# Varying a Nanobody Against Halobellus YlmC

The target is sporulation protein YlmC (PRC-barrel domain family) from Halobellus.

Target sequence: MPNELAENLSGKEVMTSNGTYIGELHNIQMDVKTGTIGDLYVSPFENVRPEQHRFETTTDEGQQKFAIPVSRVKSVDDCVVVQQ

Starting nanobody, numbered sequentially along the chain: QVQLVESGGGLVQPGGSLRLSCVASGFSKEVFPYLSFGWFRQAPGKEREGLSRIGASDGGDTSYSDSVKGRFTISRDNAKNTVYLQMNSLKPEDTAVYYCARLYSSTFSVSNVKYWGQGTQVTVSS

Predicted complex (target, then binder):
Amino acid sequence: MPNELAENLSGKEVMTSNGTYIGELHNIQMDVKTGTIGDLYVSPFENVRPEQHRFETTTDEGQQKFAIPVSRVKSVDDCVVVQQ
Amino acid sequence: QVQLVESGGGLVQPGGSLRLSCVASGFSKEVFPYLSFGWFRQAPGKEREGLSRIGASDGGDTSYSDSVKGRFTISRDNAKNTVYLQMNSLKPEDTAVYYCARLYSSTFSVSNVKYWGQGTQVTVSS
């Protein structure tokens, strides 16, 4: 279940609730013991500044990613929508 | 898979009105309200220009270029995954191919377009 969700979500468009495209979902942090979902890691679109959207950043696989807490996720369907 | 399909173009007399529709397929009804859209046009031999945009949610922020402000109104119907452009007081200089666009953000520059529609011809002539 958690791996299937992560694979299903990888590459999905990520956007804010006010309609701004952020980038693509890279992966999801998960506590394997509880199945609790933590941060979403997003590969940034080239011109998006994390401070304008209050995104934290992290390094994953040697590349800078946005780290967005799951509590900001408003919708997961054909796109991931996060609260602005 | 994402497609934007415009309709409602055609031949209209100066001073007339026309309503364009843009149906967005490839997005669920849950996602569509969060998307930003714009209308653009391109007359023969000219560069494509932004006319109007509408932001996310039911009362989404809208804006207009000076050339159409007061005459054109953008709106959306989230239940139908559709964006509209109501064009009033049409002039011969409004003759162009009109494009619906899904935008990266709230500006209506061509560099801010993620997906273009196919276009619909509007001709304003007596």

Every structure and outcome here comes from computing and comparing predicted complexes, not from measurement.

## Variant 1

Problem: The binder's Ser28 hydrogen-bonds to target Asp77 and Asp78, and its Leu35 rests against target Met15. Does Ser28→Gln + Leu35→Ile retain, exceed or fall short of the starting design's binding?

Solution: Predicted binding falls short, and no reliable pose emerges. Glutamine may overreach the aspartates, or isoleucine's branching may fit poorly.

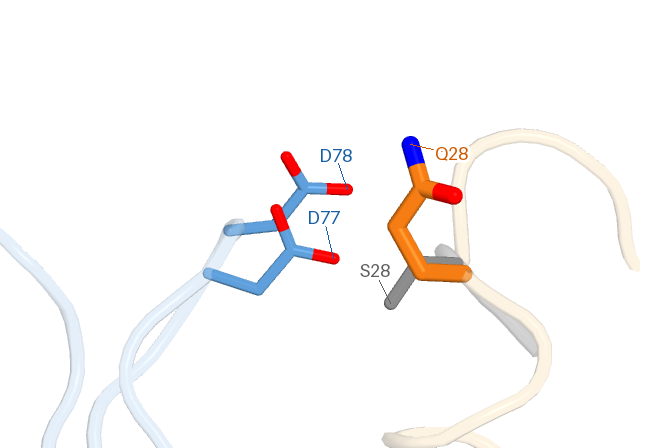
Ser28→Gln beside target Asp77 and Asp78, with the old side chain gray, the new one orange and target residues blue. Here and below, any dashes link polar atoms that lie close in one sampled model; the text follows the consensus of the predictions, so the two can differ.

## Variant 2

Problem: Is there any benefit from Ser28→Tyr + Tyr104→His? Binder Ser28 bonds to the target's aspartate pair, while binder Tyr104 lies against target Tyr21 and Phe45 and pairs backbones with Tyr21.

Solution: None; the pair is a predicted liability. Its contacts are uncertain, but tyrosine could crowd the aspartates, and histidine offers less nonpolar surface.

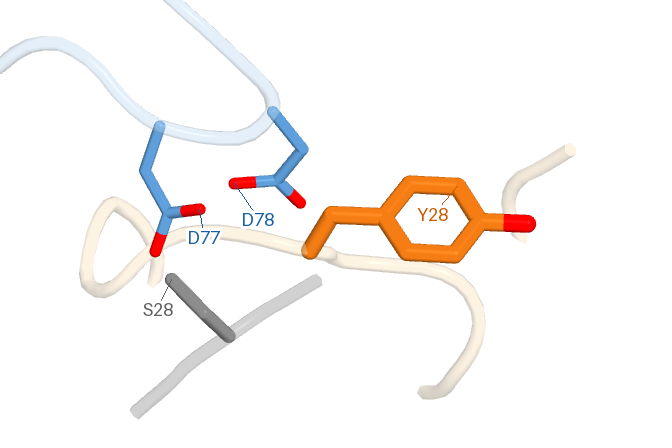
Ser28→Tyr, overlaid on the earlier pose, near target Asp77 and Asp78.

## Variant 3

Problem: Suppose Tyr34→Gly + Tyr104→Phe were present. Binder Tyr34 touches target Ser17, Lys74 and Val81 and shares a backbone hydrogen bond with Gly19; binder Tyr104 meets target Tyr21 and Phe45. Would this be a poorer binder?

Solution: Yes, it is modelled as poorer, with no dependable placement. Glycine removes a whole ring and may loosen CDR1, though the hydroxyl lost at 104 could also matter.

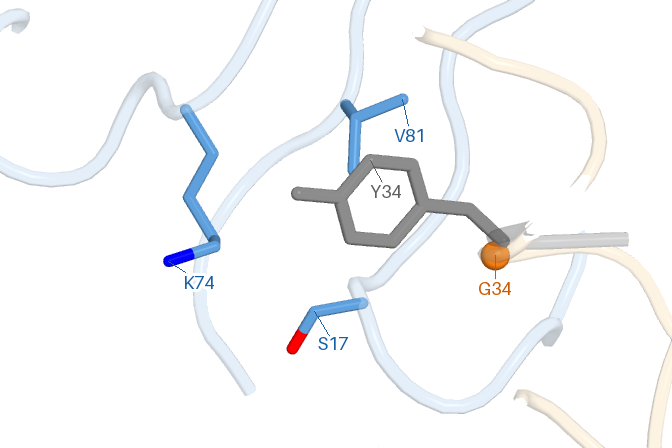
Tyr34→Gly, overlaid on the earlier pose, near target Ser17, Lys74 and Val81.

## Variant 4

Problem: Tyr104→Ile replaces the binder ring that lies against target Tyr21 and Phe45. Should we worry about binding?

Solution: Yes, binding is predicted to worsen, and the pose becomes uncertain. A branched aliphatic side chain probably cannot replace tyrosine's broad, flat contact with these aromatic residues.

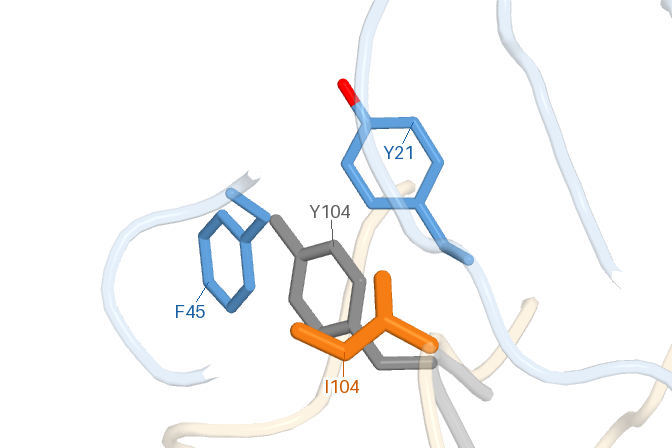
Tyr104→Ile beside target Tyr21 and Phe45.

## Variant 5

Problem: Binder Glu30 sits near the like-charged target Asp77, and binder Ala56 touches target Asn18. Is it true that Glu30→Arg + Ala56→Ser leaves binding unaffected?

Solution: No, predicted binding rises, and both mutations enter the current lead. Arg30 only grazes target Ser75, Val76 and Asp77. Ser56 keeps the Asn18 contact and hydrogen-bonds to the backbone of target Ser17, while binder Tyr34 loses touch with target Lys74. Relieved charge repulsion, the new bond or both may explain the gain.

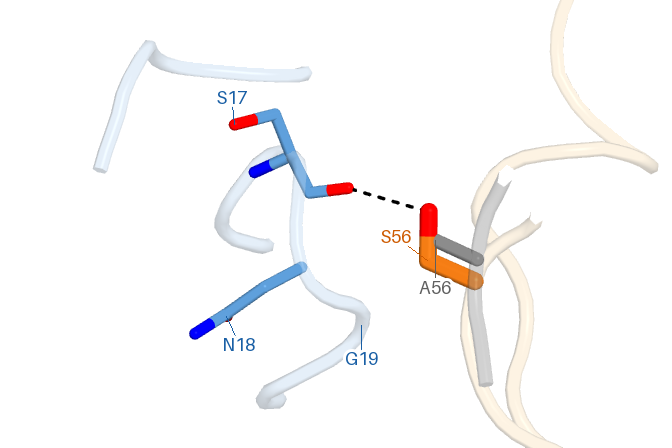
Ala56→Ser beside target Ser17, Asn18 and Gly19.

## Variant 6

Problem: What would you expect from Ser28→Arg + Ser56→Gln? These binder serines hydrogen-bond to the target's aspartate pair and Ser17 backbone, respectively.

Solution: Expect much weaker binding, with no trustworthy pose. Although arginine complements the aspartates' charge, both replacements may be too long to preserve the serines' close hydrogen bonds.

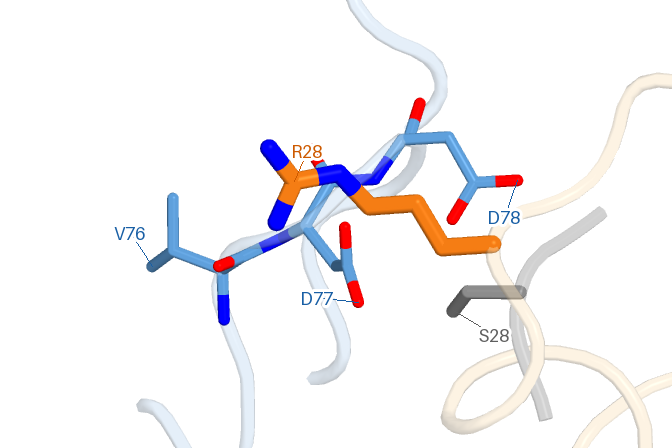
Ser28→Arg, overlaid on the earlier pose, near target Val76, Asp77 and Asp78.

## Variant 7

Problem: Binder Leu35 contacts target Met15, and binder Ser36 hydrogen-bonds to the backbone of target Gly19. Determine whether Leu35→Ala + Ser36→Ala retains, exceeds or falls short of the current lead's binding.

Solution: It falls short in the prediction, and its contacts are unresolved. Trimming both side chains plausibly leaves too little to hold Met15 and Gly19.

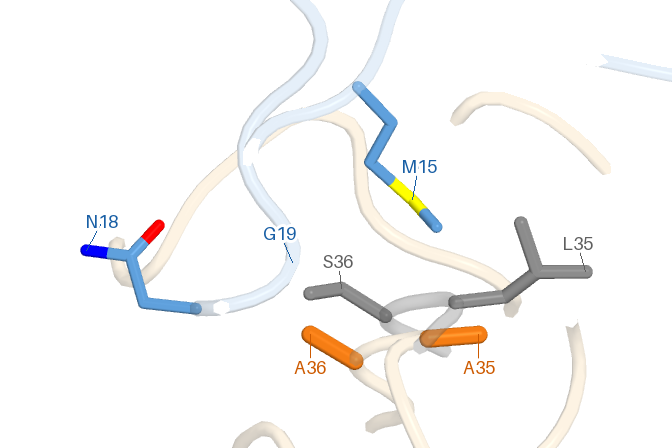
Leu35→Ala + Ser36→Ala near target Met15, Asn18 and Gly19.

## Variant 8

Problem: Binder Phe27 leans on target Cys79, and binder Tyr104 on target Tyr21 and Phe45. Does Phe27→Tyr + Tyr104→Ser bring any benefit?

Solution: None; it is a large predicted liability, without a credible pose. Losing the ring at 104 is the likely cause, given variant 4, but the added hydroxyl at 27 may contribute.

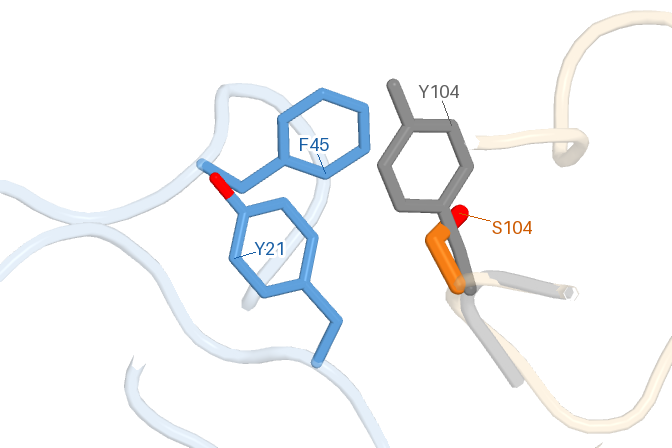
Tyr104→Ser beside target Tyr21 and Phe45.

## Variant 9

Problem: Binder Arg102 and Lys114 both form salt bridges with target Glu13, and the lysine also touches target Tyr21. Suppose Arg102→His + Lys114→Tyr were present. Would binding be poorer?

Solution: Yes, computed binding is far poorer. No reliable arrangement emerges, but two largely neutral replacements would presumably leave Glu13 without a charge partner.

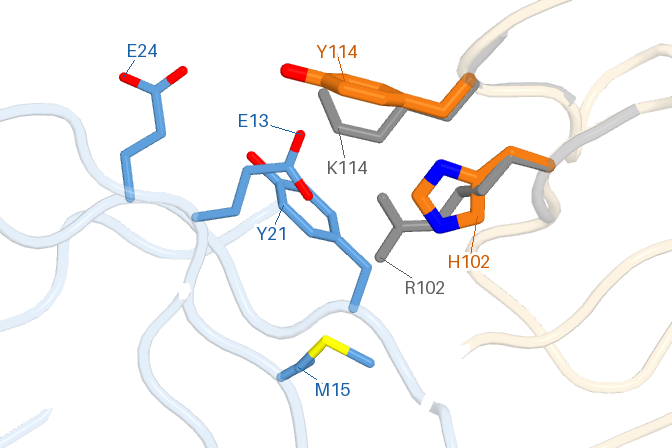
Arg102→His + Lys114→Tyr, overlaid on the earlier pose, near target Glu13, Met15, Tyr21 and Glu24.

## Variant 10

Problem: Binder Val31 contacts target Asp78 and Cys79, while binder Ser105 skims target Gly19 and Thr20. Should we fear that Val31→Thr + Ser105→Asp wrecks binding?

Solution: No, predicted binding improves, and both mutations are carried forward. Thr31 keeps valine's contacts and adds a hydrogen bond to Asp78, while Asp105 settles against Thr20. Binder Arg30 now rests on target Asp77, although binder Lys114 loses its contact and salt bridge with target Glu13. Threonine's hydroxyl on a valine-like shape seems suited to the acidic loop, but either mutation could be responsible.

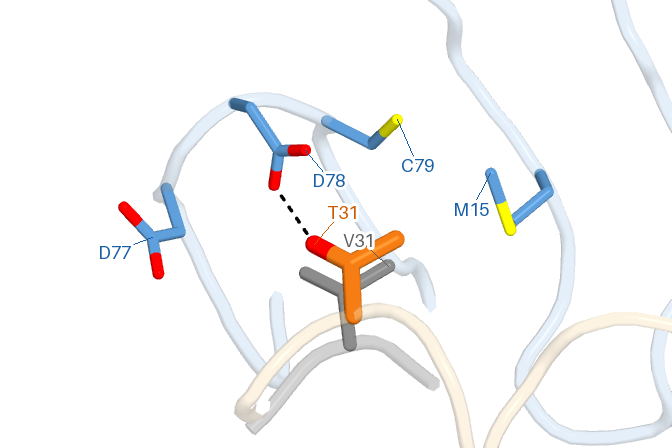
Val31→Thr among target Met15, Asp77, Asp78 and Cys79.

## Variant 11

Problem: Binder Leu35 touches target Met15, and binder Asp58 forms a salt bridge with target Lys74. Is it true that Leu35→Ser + Asp58→Glu leaves binding unaffected?

Solution: No, modelled binding drops. Glu58 keeps the bridge, but Ser35 hardly reaches Met15. Binder Phe27 leaves target Cys79, and binder Ser28 loses its bonds to target Asp78. New contacts with target Val81, Lys74 and Tyr21 apparently do not make up for these losses.

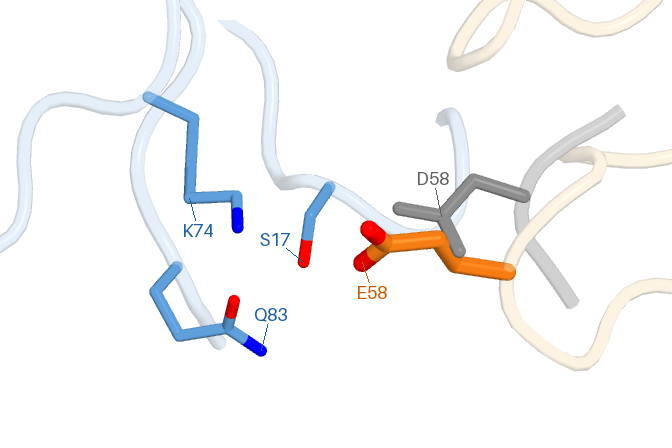
Asp58→Glu near target Ser17, Lys74 and Gln83.

## Variant 12

Problem: Binder Tyr34 now rests on target Ser17 and Val81. What would you expect from Tyr34→Trp?

Solution: Expect weaker binding. Trp34 keeps both contacts and adds target Lys74, and binder Lys114 regains its bridge to target Glu13, but binder Phe27 loses target Cys79. The larger ring may shift CDR1, though the contacts do not clearly explain the decline.

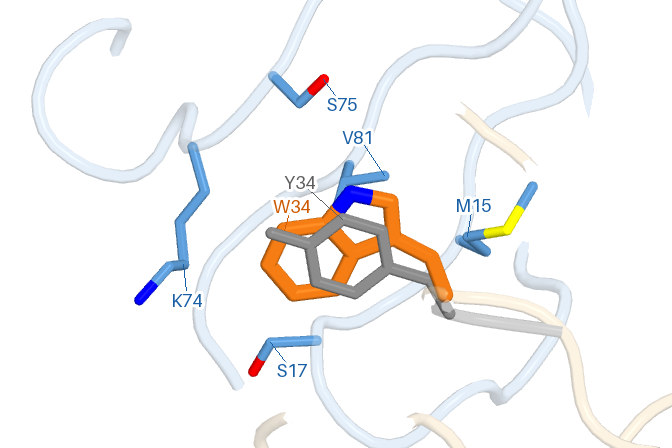
Tyr34→Trp among target Met15, Ser17, Lys74, Ser75 and Val81.

## Variant 13

Problem: Binder Tyr104 engages target Tyr21 and Phe45, and binder Asp105 meets target Thr20. Does Tyr104→Trp + Asp105→Thr retain, exceed or fall short of the current lead's binding?

Solution: It is predicted to fall short. Trp104 preserves tyrosine's contacts, but Thr105 only brushes target Gly19 and Thr20. Binder Lys114 trades target Tyr21 for a bridge to target Glu13, which loses its hydrogen bond from binder Tyr115. Extra bulk at 104 or looser contact at 105 could be responsible.

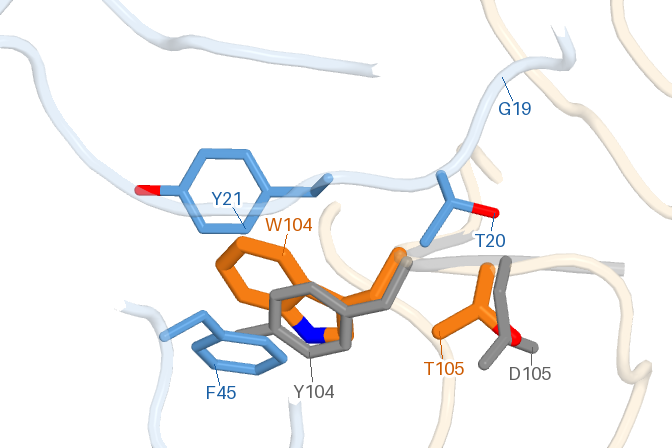
Tyr104→Trp + Asp105→Thr beside target Gly19, Thr20, Tyr21 and Phe45.

## Variant 14

Problem: Binder Asp58 pairs with target Lys74. Is there any benefit from Asp58→Glu alone?

Solution: Neither benefit nor harm is predicted, so the current lead keeps Asp58. The salt bridge survives, suggesting that either acid's length serves. This points to Leu35→Ser as the likely liability in variant 11.

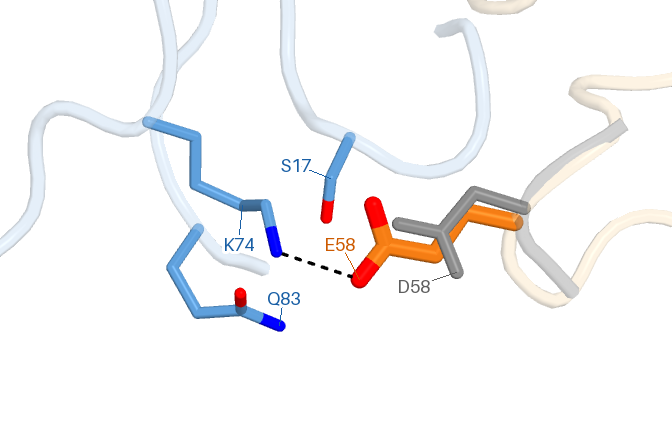
Asp58→Glu beside target Ser17, Lys74 and Gln83.

## Variant 15

Problem: Suppose Ser36→Val removed the binder hydroxyl that bonds to the backbone of target Gly19. Would this make a poorer binder?

Solution: No, a better one by prediction, and Val36 joins the current lead. It sits against Gly19, while binder Tyr115 loses its hydrogen bond to target Glu13. Snug nonpolar contact may be worth more here than a hydrogen bond that must compete with water.

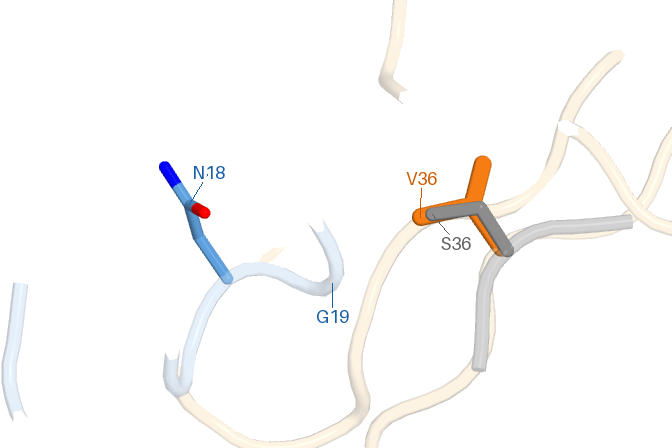
Ser36→Val beside target Asn18 and Gly19.

## Variant 16

Problem: Binder Tyr34 touches target Ser17 and Val81, and binder Arg102 bridges to target Glu13. Is Tyr34→Asn + Arg102→Leu cause for worry?

Solution: Yes, binding is predicted to worsen. Asn34 contacts target Met15 and Val81 and pairs backbones with Gly19, while binder Leu102 and Leu35 meet target Tyr21. Binder Lys114 regains its Glu13 bridge, but binder Arg30 leaves target Asp77. Losing the ring, arginine's salt bridge or both probably outweighs the gains.

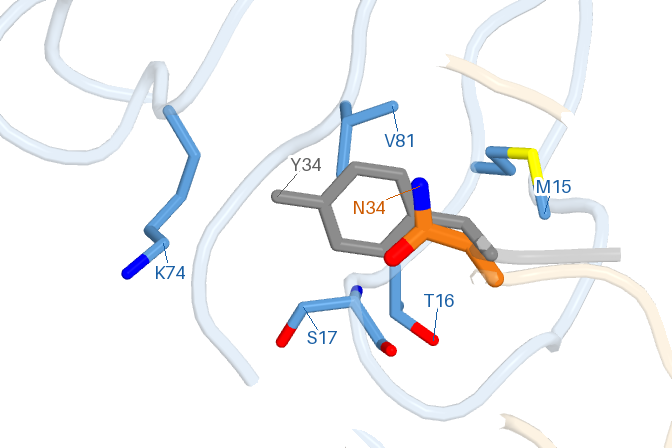
Tyr34→Asn among target Met15, Thr16, Ser17, Lys74 and Val81.

## Variant 17

Problem: Binder Ser56 bonds to the backbone of target Ser17 and touches Asn18. Is it true that Ser56→Gly leaves binding unaffected?

Solution: No, computed binding drops. Gly56 loses the bond and scarcely reaches Asn18, although binder Tyr115 regains its bond to target Glu13. Serine likely helps secure CDR2 against this target loop.

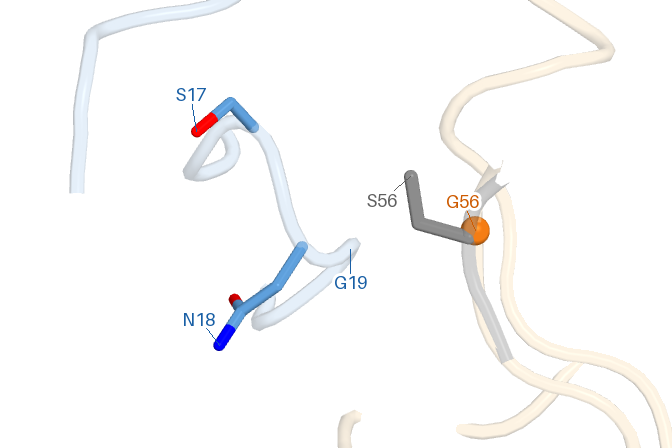
Ser56→Gly beside target Ser17, Asn18 and Gly19.

## What the predictions favor

The best design is variant 15, predicted to bind far better than the start. It carries Glu30→Arg + Val31→Thr + Ser36→Val + Ala56→Ser + Ser105→Asp.

Final sequence: QVQLVESGGGLVQPGGSLRLSCVASGFSKRTFPYLVFGWFRQAPGKEREGLSRIGSSDGGDTSYSDSVKGRFTISRDNAKNTVYLQMNSLKPEDTAVYYCARLYDSTFSVSNVKYWGQGTQVTVSS

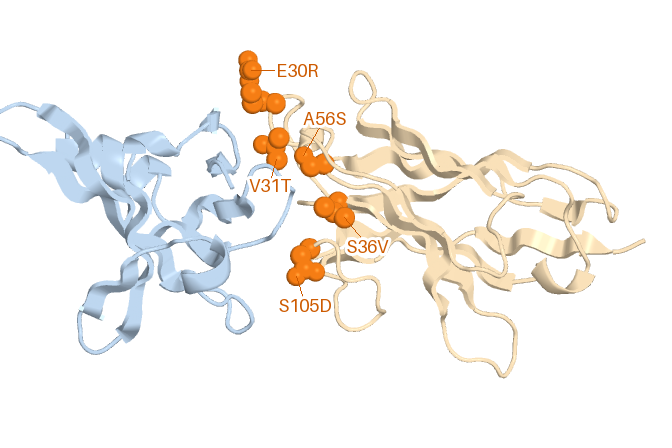
The final complex, with the target pale blue, the binder pale orange and side chains that differ from the start as orange spheres.

Against the target's acidic Asp77 and Asp78, the predictions favor small hydroxyl-bearing residues at binder positions 28 and 31, and arginine over glutamate at 30, though these were changed only alongside other mutations. Along the target loop from Ser17 to Thr20, they favor the binder's hydrogen-bonding Ser56, compact nonpolar Val36 and, less certainly, Asp105.

Nonpolar contact comes from binder Tyr34 on target Val81, binder Leu35 on target Met15, and binder Tyr104 on target Tyr21 and Phe45. Charge pairing comes from binder Arg102 with target Glu13, and either acid at binder position 58 with target Lys74. The bonds from binder Lys114 and Tyr115 to Glu13 appear dispensable.

In the binder, the predictions disfavor tryptophan at 34, isoleucine at 104 and glycine at 56. Paired mutations also caution against lengthening 28, shrinking 34 or 35, neutralizing 102, or otherwise replacing Tyr104.